# Tuning a minibinder against a Gordonia oxidase-like protein

The target was a Gordonia protein containing a putative pyridoxamine 5'-phosphate oxidase domain. Its binding site combined hydrophobic strand residues with loops, one of them rich in glycine.

Target sequence: MWFHFDGDTIFVISQPRAGKIKNIVSNSLVSFHLDGDGTLGNGVLTMECRAQLAPVSDTPERLTAYLSKYESRIRDALQSTPSRYADEFSEGVILTPLAIRAW

Starting binder, 73 residues: SPLAALYLRAADRGEEELAARAEGDRMSFAFRYRGRNVWVYARREGDRVVYSVRPEPGADIDPEEVRRRVLAN

A model of the two together, with the target as the first chain:
């Protein structure tokens, strides 16, 4: 999953009609985890987070950092541009970590 | 949580995340740095984290460089 961490919060972007957006409106407590590649074992670390929704246009610094991190992937792998990507994935999700859980 | 912040800095700044485990006040994880595996072993002590950095055997990687570039605030 793509994300950017600014030192305090996790930022992800999504399509506005994605099911996870509807779920966050109903319940702002979410689980966040990253998949490993399996090379060093299969432990899964999950974090309980509080989610806040905002259009990416309302969080320009977060959006800029996110798009900078993934620019080469957006251009080369997706054959797109950061601007086109942000138009499609226009709902921002700000996650504040509350707790860690082991697999 | 200071453990969560350490992990998230590594996952955000590293080349590739490999694995992570947590139990109580302890956590360990691995990521790639300059094409080599680097392990981090951490424990929470109050509001702080004490951690060690261990590049894979044979890697010419300075653990203090990893601390400074990837793991520090």
């Amino acid at each position: 999953m793509w994300f950017h961490f600014d030192g305090d919060t996790i930022f992800v972007i999504s399509q506005p009609r994605a099911g996870k957006i509807k779920n966050i409106v109903s319940n702002s407590l979410v689980s966040f985890h990253l998949d490993g590649d399996g090379t060093l074992g299969n432990g899964v670390l999950t974090m309980e987070c509080r989610a806040q929704l905002a259009p990416v246009s309302d969080t320009p610094e977060r959006l800029t950092a996110y798009l900078s991190k993934y620019e080469s992937r957006i251009r080369d792998a997706l054959q797109s541009t950061p601007s086109r990507y942000a138009d499609e994935f226009s709902e921002g999700v700000i996650l504040t970590p509350l707790a860690i859980r082991a697999w | 949580s200071p453990l969560a912040a350490l992990y998230l800095r590594a996952a955000d700044r590293g080349e590739e995340e490999l694995a992570a485990r947590a139990e109580g006040d302890r956590m360990s994880f691995a990521f790639r740095y300059r094409g080599r595996n680097v392990w981090v072993y951490a424990r929470r002590e109050g509001d702080r984290v004490v951690y060690s950095v261990r590049p894979e055997p044979g890697a010419d990687i300075d653990p203090e460089e990893v601390r400074r570039r990837v793991l520090a605030n």

The binder's first helix lay against target Phe3, Phe5, Ile10, Met47 and Ile100, while its strands covered target Leu34, Leu40 and Leu45. Each step below tested a substitution on the baseline, meaning the best design up to that point. The structures and binding effects may be plausible, but all were computed and none measured.

## 1. S1P

Predicted affinity rose with S1P at the binder's N-terminus. Ser1 had only grazed target Ile100, whereas proline packed against target Pro97 and Leu98. Its nonpolar ring probably suited this hydrophobic edge better than a small hydroxyl. S1P joined the baseline.

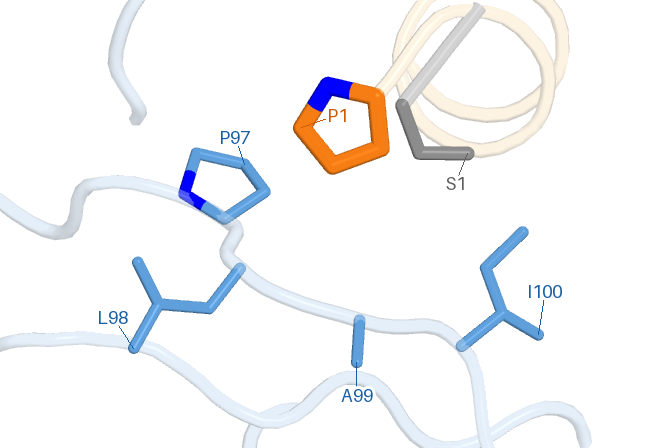
S1P beside target Pro97, Leu98, Ala99 and Ile100, with the old side chain gray, the new one orange and target residues blue. Each close-up shows one of several predicted models, with close polar atoms joined by dashes; the text follows the consensus of the predictions, so the two can differ.

## 2. A19L

A19L, in the first strand, made the binder much less likely to bind, by the model. Ala19 had sat lightly against target Leu40 and Gly43, and the variant could not be placed reliably. Leucine may have been too bulky so close to the target loop.

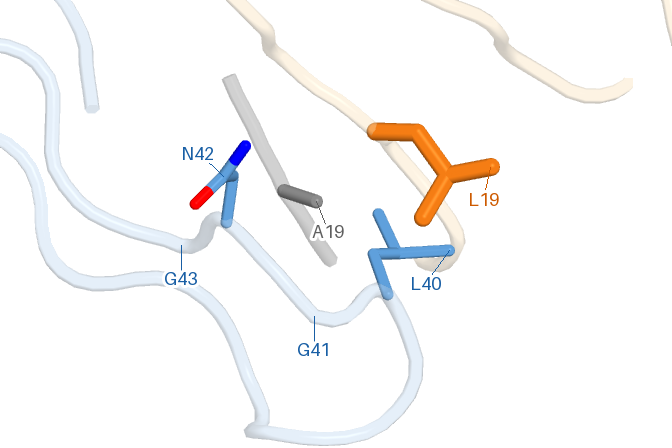
A19L beside target Leu40, Gly41, Asn42 and Gly43.

## 3. E16N

With E16N, also in the first strand, predicted affinity was essentially unchanged. Glu16 lay near the like-charged target Asp37 without a lasting contact, and asparagine merely brushed that residue. Any repulsion was apparently minor, and the baseline kept glutamate.

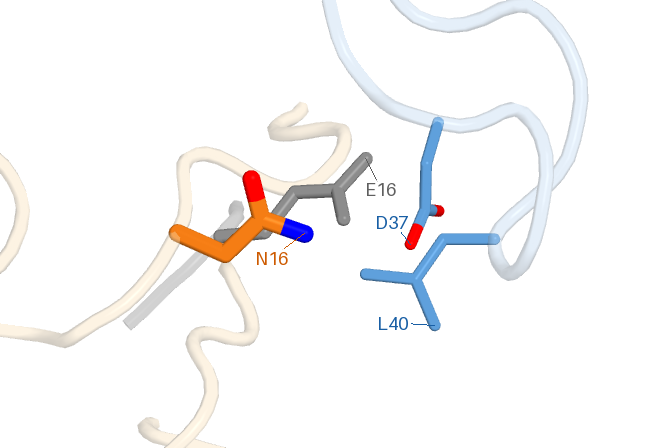
E16N with target Asp37 and Leu40.

## 4. A4F

The helix substitution A4F lowered predicted affinity. Phenylalanine kept alanine's contacts with target Met47 and Ile100 and reached Pro97, while binder Asp12 picked up target His4. However, binder Pro1 lost its packing on target Pro97 and Leu98. The ring may have displaced the N-terminus, costing more than it added.

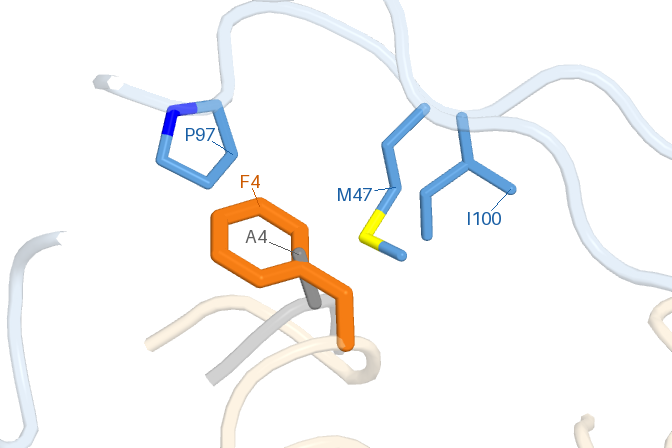
A4F among target Met47, Pro97 and Ile100.

## 5. D12I

Predicted affinity fell sharply with D12I, again in the helix. Asp12 had packed on target Phe3 and Phe5, hydrogen-bonded to the Phe5 backbone and formed a salt bridge with Lys69. An isoleucine side chain can make neither polar interaction, which may explain why no dependable binding arrangement emerged.

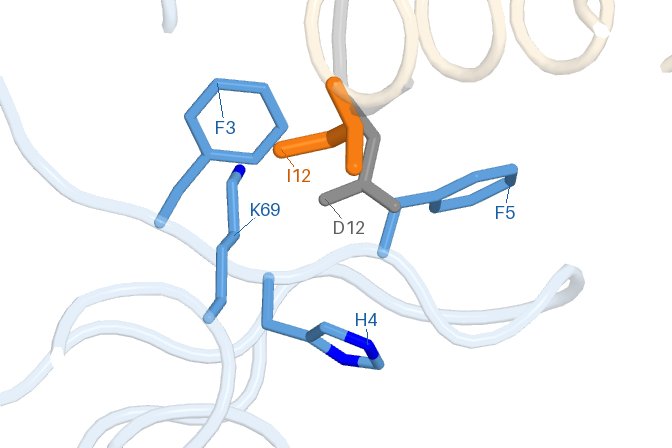
D12I overlaid on the earlier design's pose, with target Phe3, His4, Phe5 and Lys69.

## 6. L8A

By the model, L8A left the binder far less likely to bind. Leu8 had reached from the helix into the patch formed by target Phe5, Ile10 and Met47. Alanine presumably left that hydrophobic space unfilled, and the binder's position became uncertain.

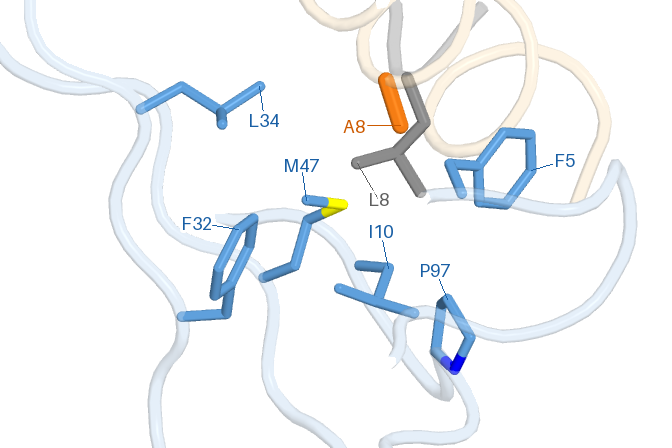
L8A facing target Phe5, Ile10, Phe32, Leu34, Met47 and Pro97.

## 7. Y7R

Y7R gave a much lower predicted affinity. The helix residue Tyr7 had laid its ring against target Leu34, Leu45 and Met47, but the arginine variant yielded no convincing complex. A flexible, charged side chain was probably a poor match for these greasy neighbors.

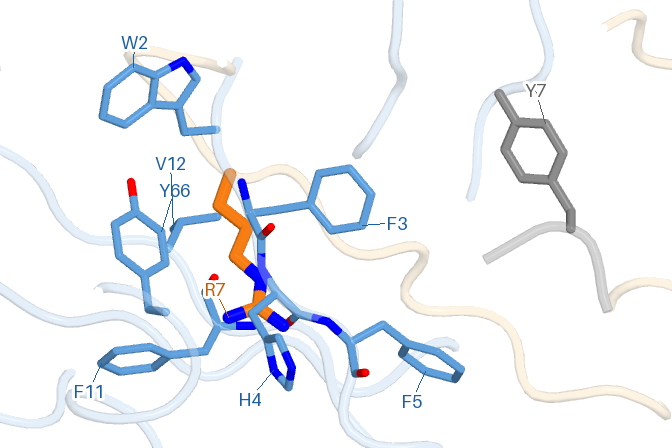
Y7R superimposed on the earlier design's pose, with target residues including Phe3, His4 and Phe5.

## 8. A5I

For A5I, the drop in predicted affinity was large. Ala5, in the helix, had made only glancing contact with target Phe5, yet the variant could not be docked with confidence. That contact explained little, although β-branched isoleucine could have crowded the interface or strained the helix.

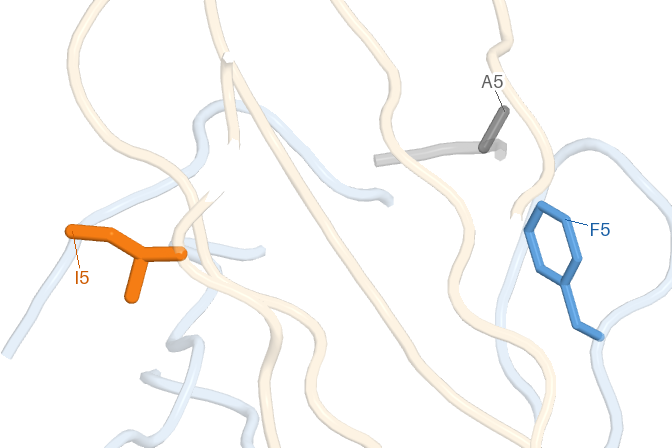
A5I laid onto the earlier design's pose, next to target Phe5.

## 9. D12Y

D12Y made binding much less likely, by the model, and left no trustworthy placement. Tyrosine might have seemed a natural partner for target Phe3 and Phe5. However, it lacks the charge to pair with target Lys69, and its hydroxyl probably lay too far out to replace aspartate's bond to the target backbone.

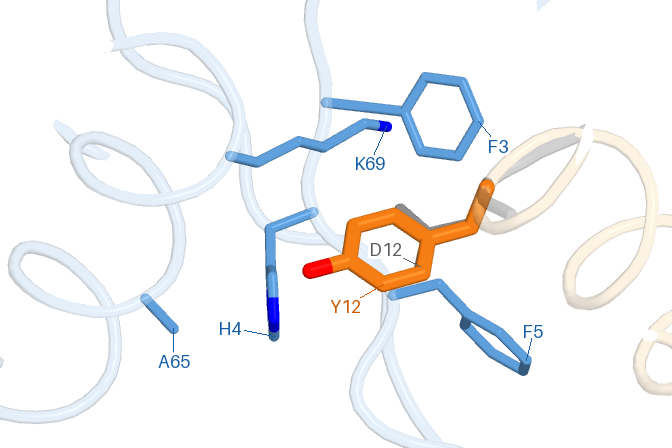
D12Y with target Phe3, His4, Phe5, Ala65 and Lys69.

## 10. D12M

Predicted affinity was far lower with D12M, and the binding geometry was again unresolved. Methionine is flexible and unbranched, so awkward shape alone seemed an unlikely explanation. All three replacements removed the carboxylate, suggesting that its bonds to target Phe5 and Lys69 were what mattered.

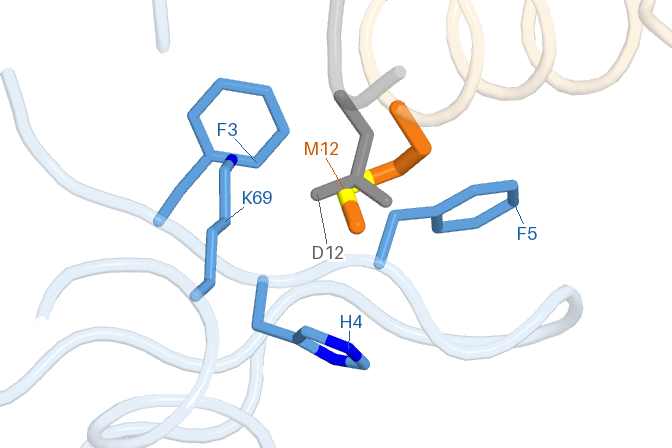
D12M near target Phe3, His4, Phe5 and Lys69.

## 11. R21V

With R21V in the first strand, the binder was less likely to bind, by the model. Arg21 had skimmed target Asn42 and Leu45, while valine held no consistent contact. The long, polar arginine may have been useful for reaching the target loop, and it stayed.

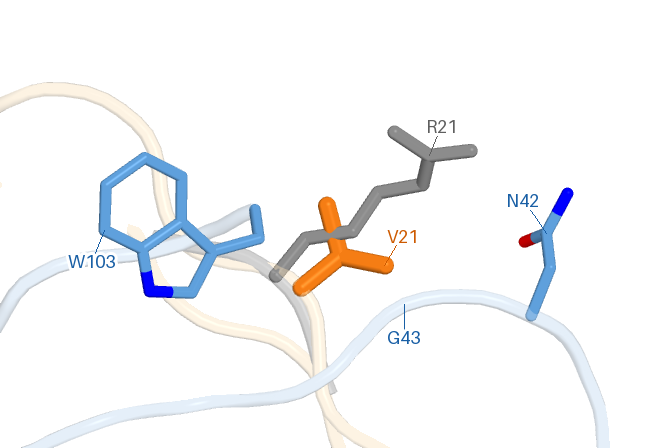
R21V with target Asn42, Gly43 and Trp103.

## 12. A19G

A19G raised predicted affinity. Alanine's light contacts with target Leu40 and Gly43 gave way to equally light ones with Gly36 and Leu40, so packing did not explain the gain. Given the leucine result, removing the side chain plausibly let the strand settle against the target loop. A19G was carried forward alongside S1P.

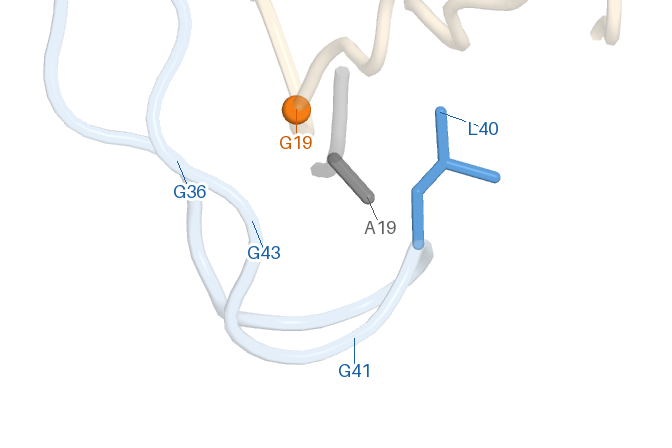
A19G beside target Gly36, Leu40, Gly41 and Gly43.

## 13. F29Y

In the second strand, F29Y reduced predicted affinity substantially. Both rings only grazed target Leu40, and binder Leu18 even gained a backbone hydrogen bond with target Thr39. The contacts did not account for the loss, though the added hydroxyl might have disturbed the binder's own packing.

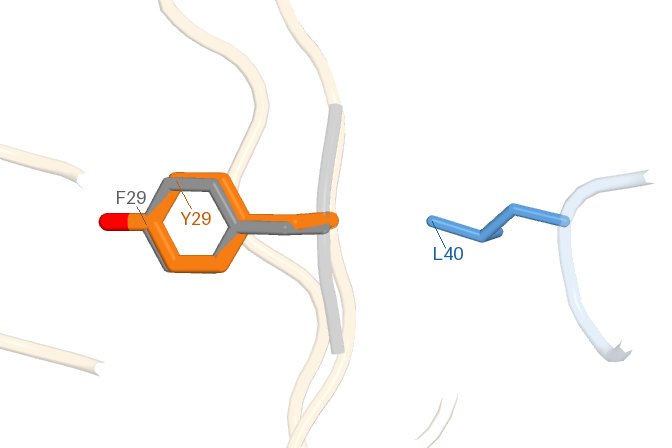
F29Y next to target Leu40.

## 14. A30L

The neighboring substitution A30L left predicted affinity about where it was. Alanine and leucine both packed on target Leu40. There appeared to be room for the larger side chain but no benefit from it, so the baseline retained alanine.

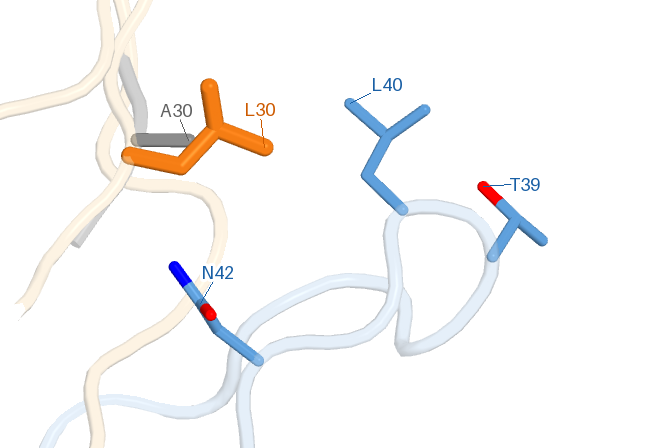
A30L with target Thr39, Leu40 and Asn42.

## 15. P1F

Back at the N-terminus, predicted affinity went down with P1F. Phenylalanine preserved proline's packing on target Pro97 and Leu98 and added Ala99. The broader contact did not help, perhaps because a large, flat ring fitted this edge poorly.

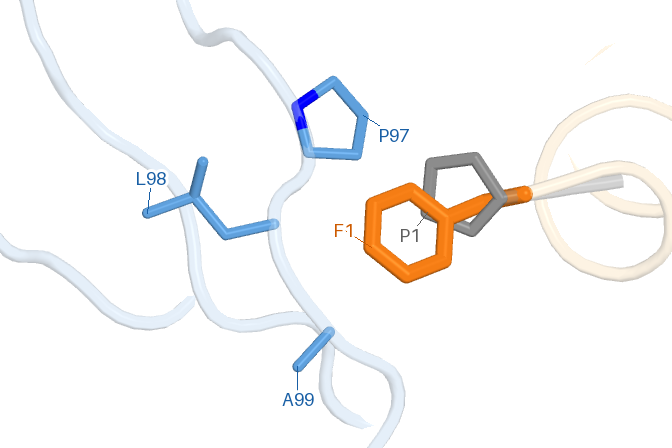
P1F against target Pro97, Leu98 and Ala99.

## 16. P1M

P1M made the binder more likely to bind, by the model. Where proline had packed on target Pro97 and Leu98, methionine lay along Leu98, Ala99 and Ile100. A flexible nonpolar chain probably followed this surface better than either ring. Met1 replaced Pro1 in the baseline.

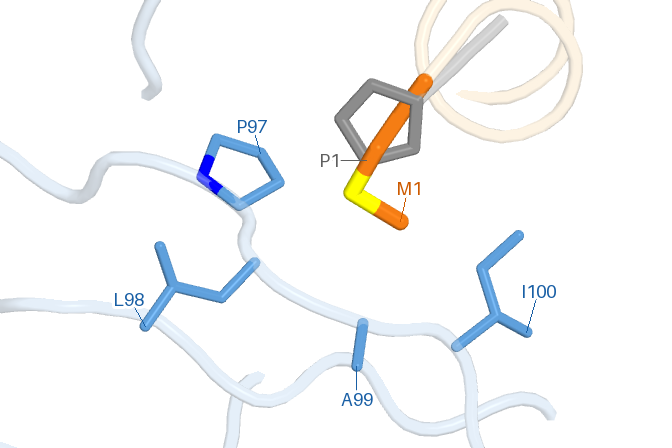
P1M alongside target Pro97, Leu98, Ala99 and Ile100.

## 17. L3F

A steep decline in predicted affinity followed L3F, near the start of the helix. Like leucine, phenylalanine made only marginal contact with target Ile100, but binder Ala4 lost its packing on target Met47. The ring may have shifted the helix without gaining anything in return.

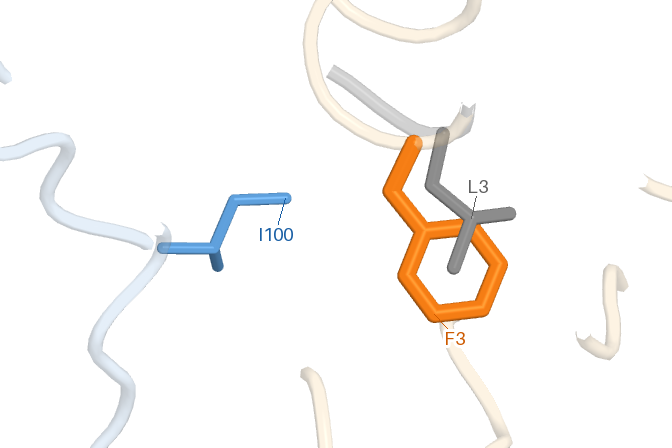
L3F near target Ile100.

## The resulting design

The best design came from step 16 and differed from the start by S1M and A19G. Its predicted affinity was much higher than the starting binder's, and its interface was modelled with confidence.

Final sequence: MPLAALYLRAADRGEEELGARAEGDRMSFAFRYRGRNVWVYARREGDRVVYSVRPEPGADIDPEEVRRRVLAN

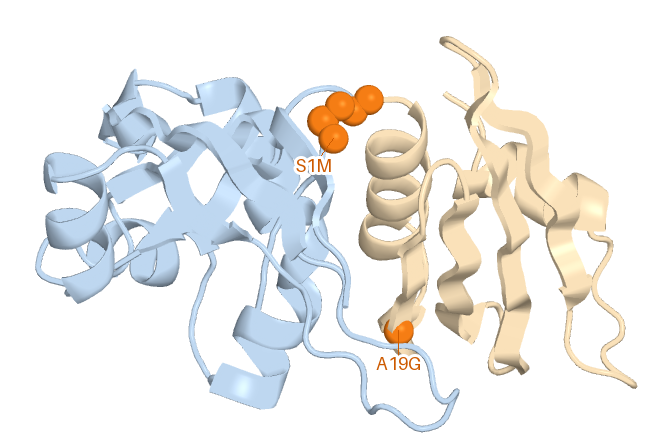
The whole final complex, with the target pale blue, the binder pale orange and the side chains that differ from the start as orange spheres.

## What this target wants from a binder

The predictions favored a helix anchored by both hydrophobic and polar interactions. Binder Tyr7 supplied a ring for target Leu45 and Met47, and Leu8 covered target Phe5, Ile10 and Met47. Binder Asp12 bonded to the target's Phe5 backbone and Lys69. Charge at position 7, truncation at 8 and loss of the carboxylate at 12 all looked like changes to avoid.

Along the target loop, the predictions favored glycine at binder position 19 and arginine at 21. In the final complex, binder Glu17, Ala20 and Arg21 hydrogen-bonded to the backbones of target Gly36, Gly43 and Gly41, respectively, although the starting backbone bond between binder Leu18 and target Asp37 was gone. Binder Ala30 and Trp39 covered target Leu40, and positions 16 and 30 tolerated the substitutions tried.

At binder position 1, the model preferred a flexible hydrophobic side chain, with methionine ahead of proline, phenylalanine and serine. Elsewhere, extra bulk was usually unwelcome: the predictions favored keeping Leu3, Ala4, Ala5 and Phe29 over their larger replacements, and leaving position 19 as small as possible.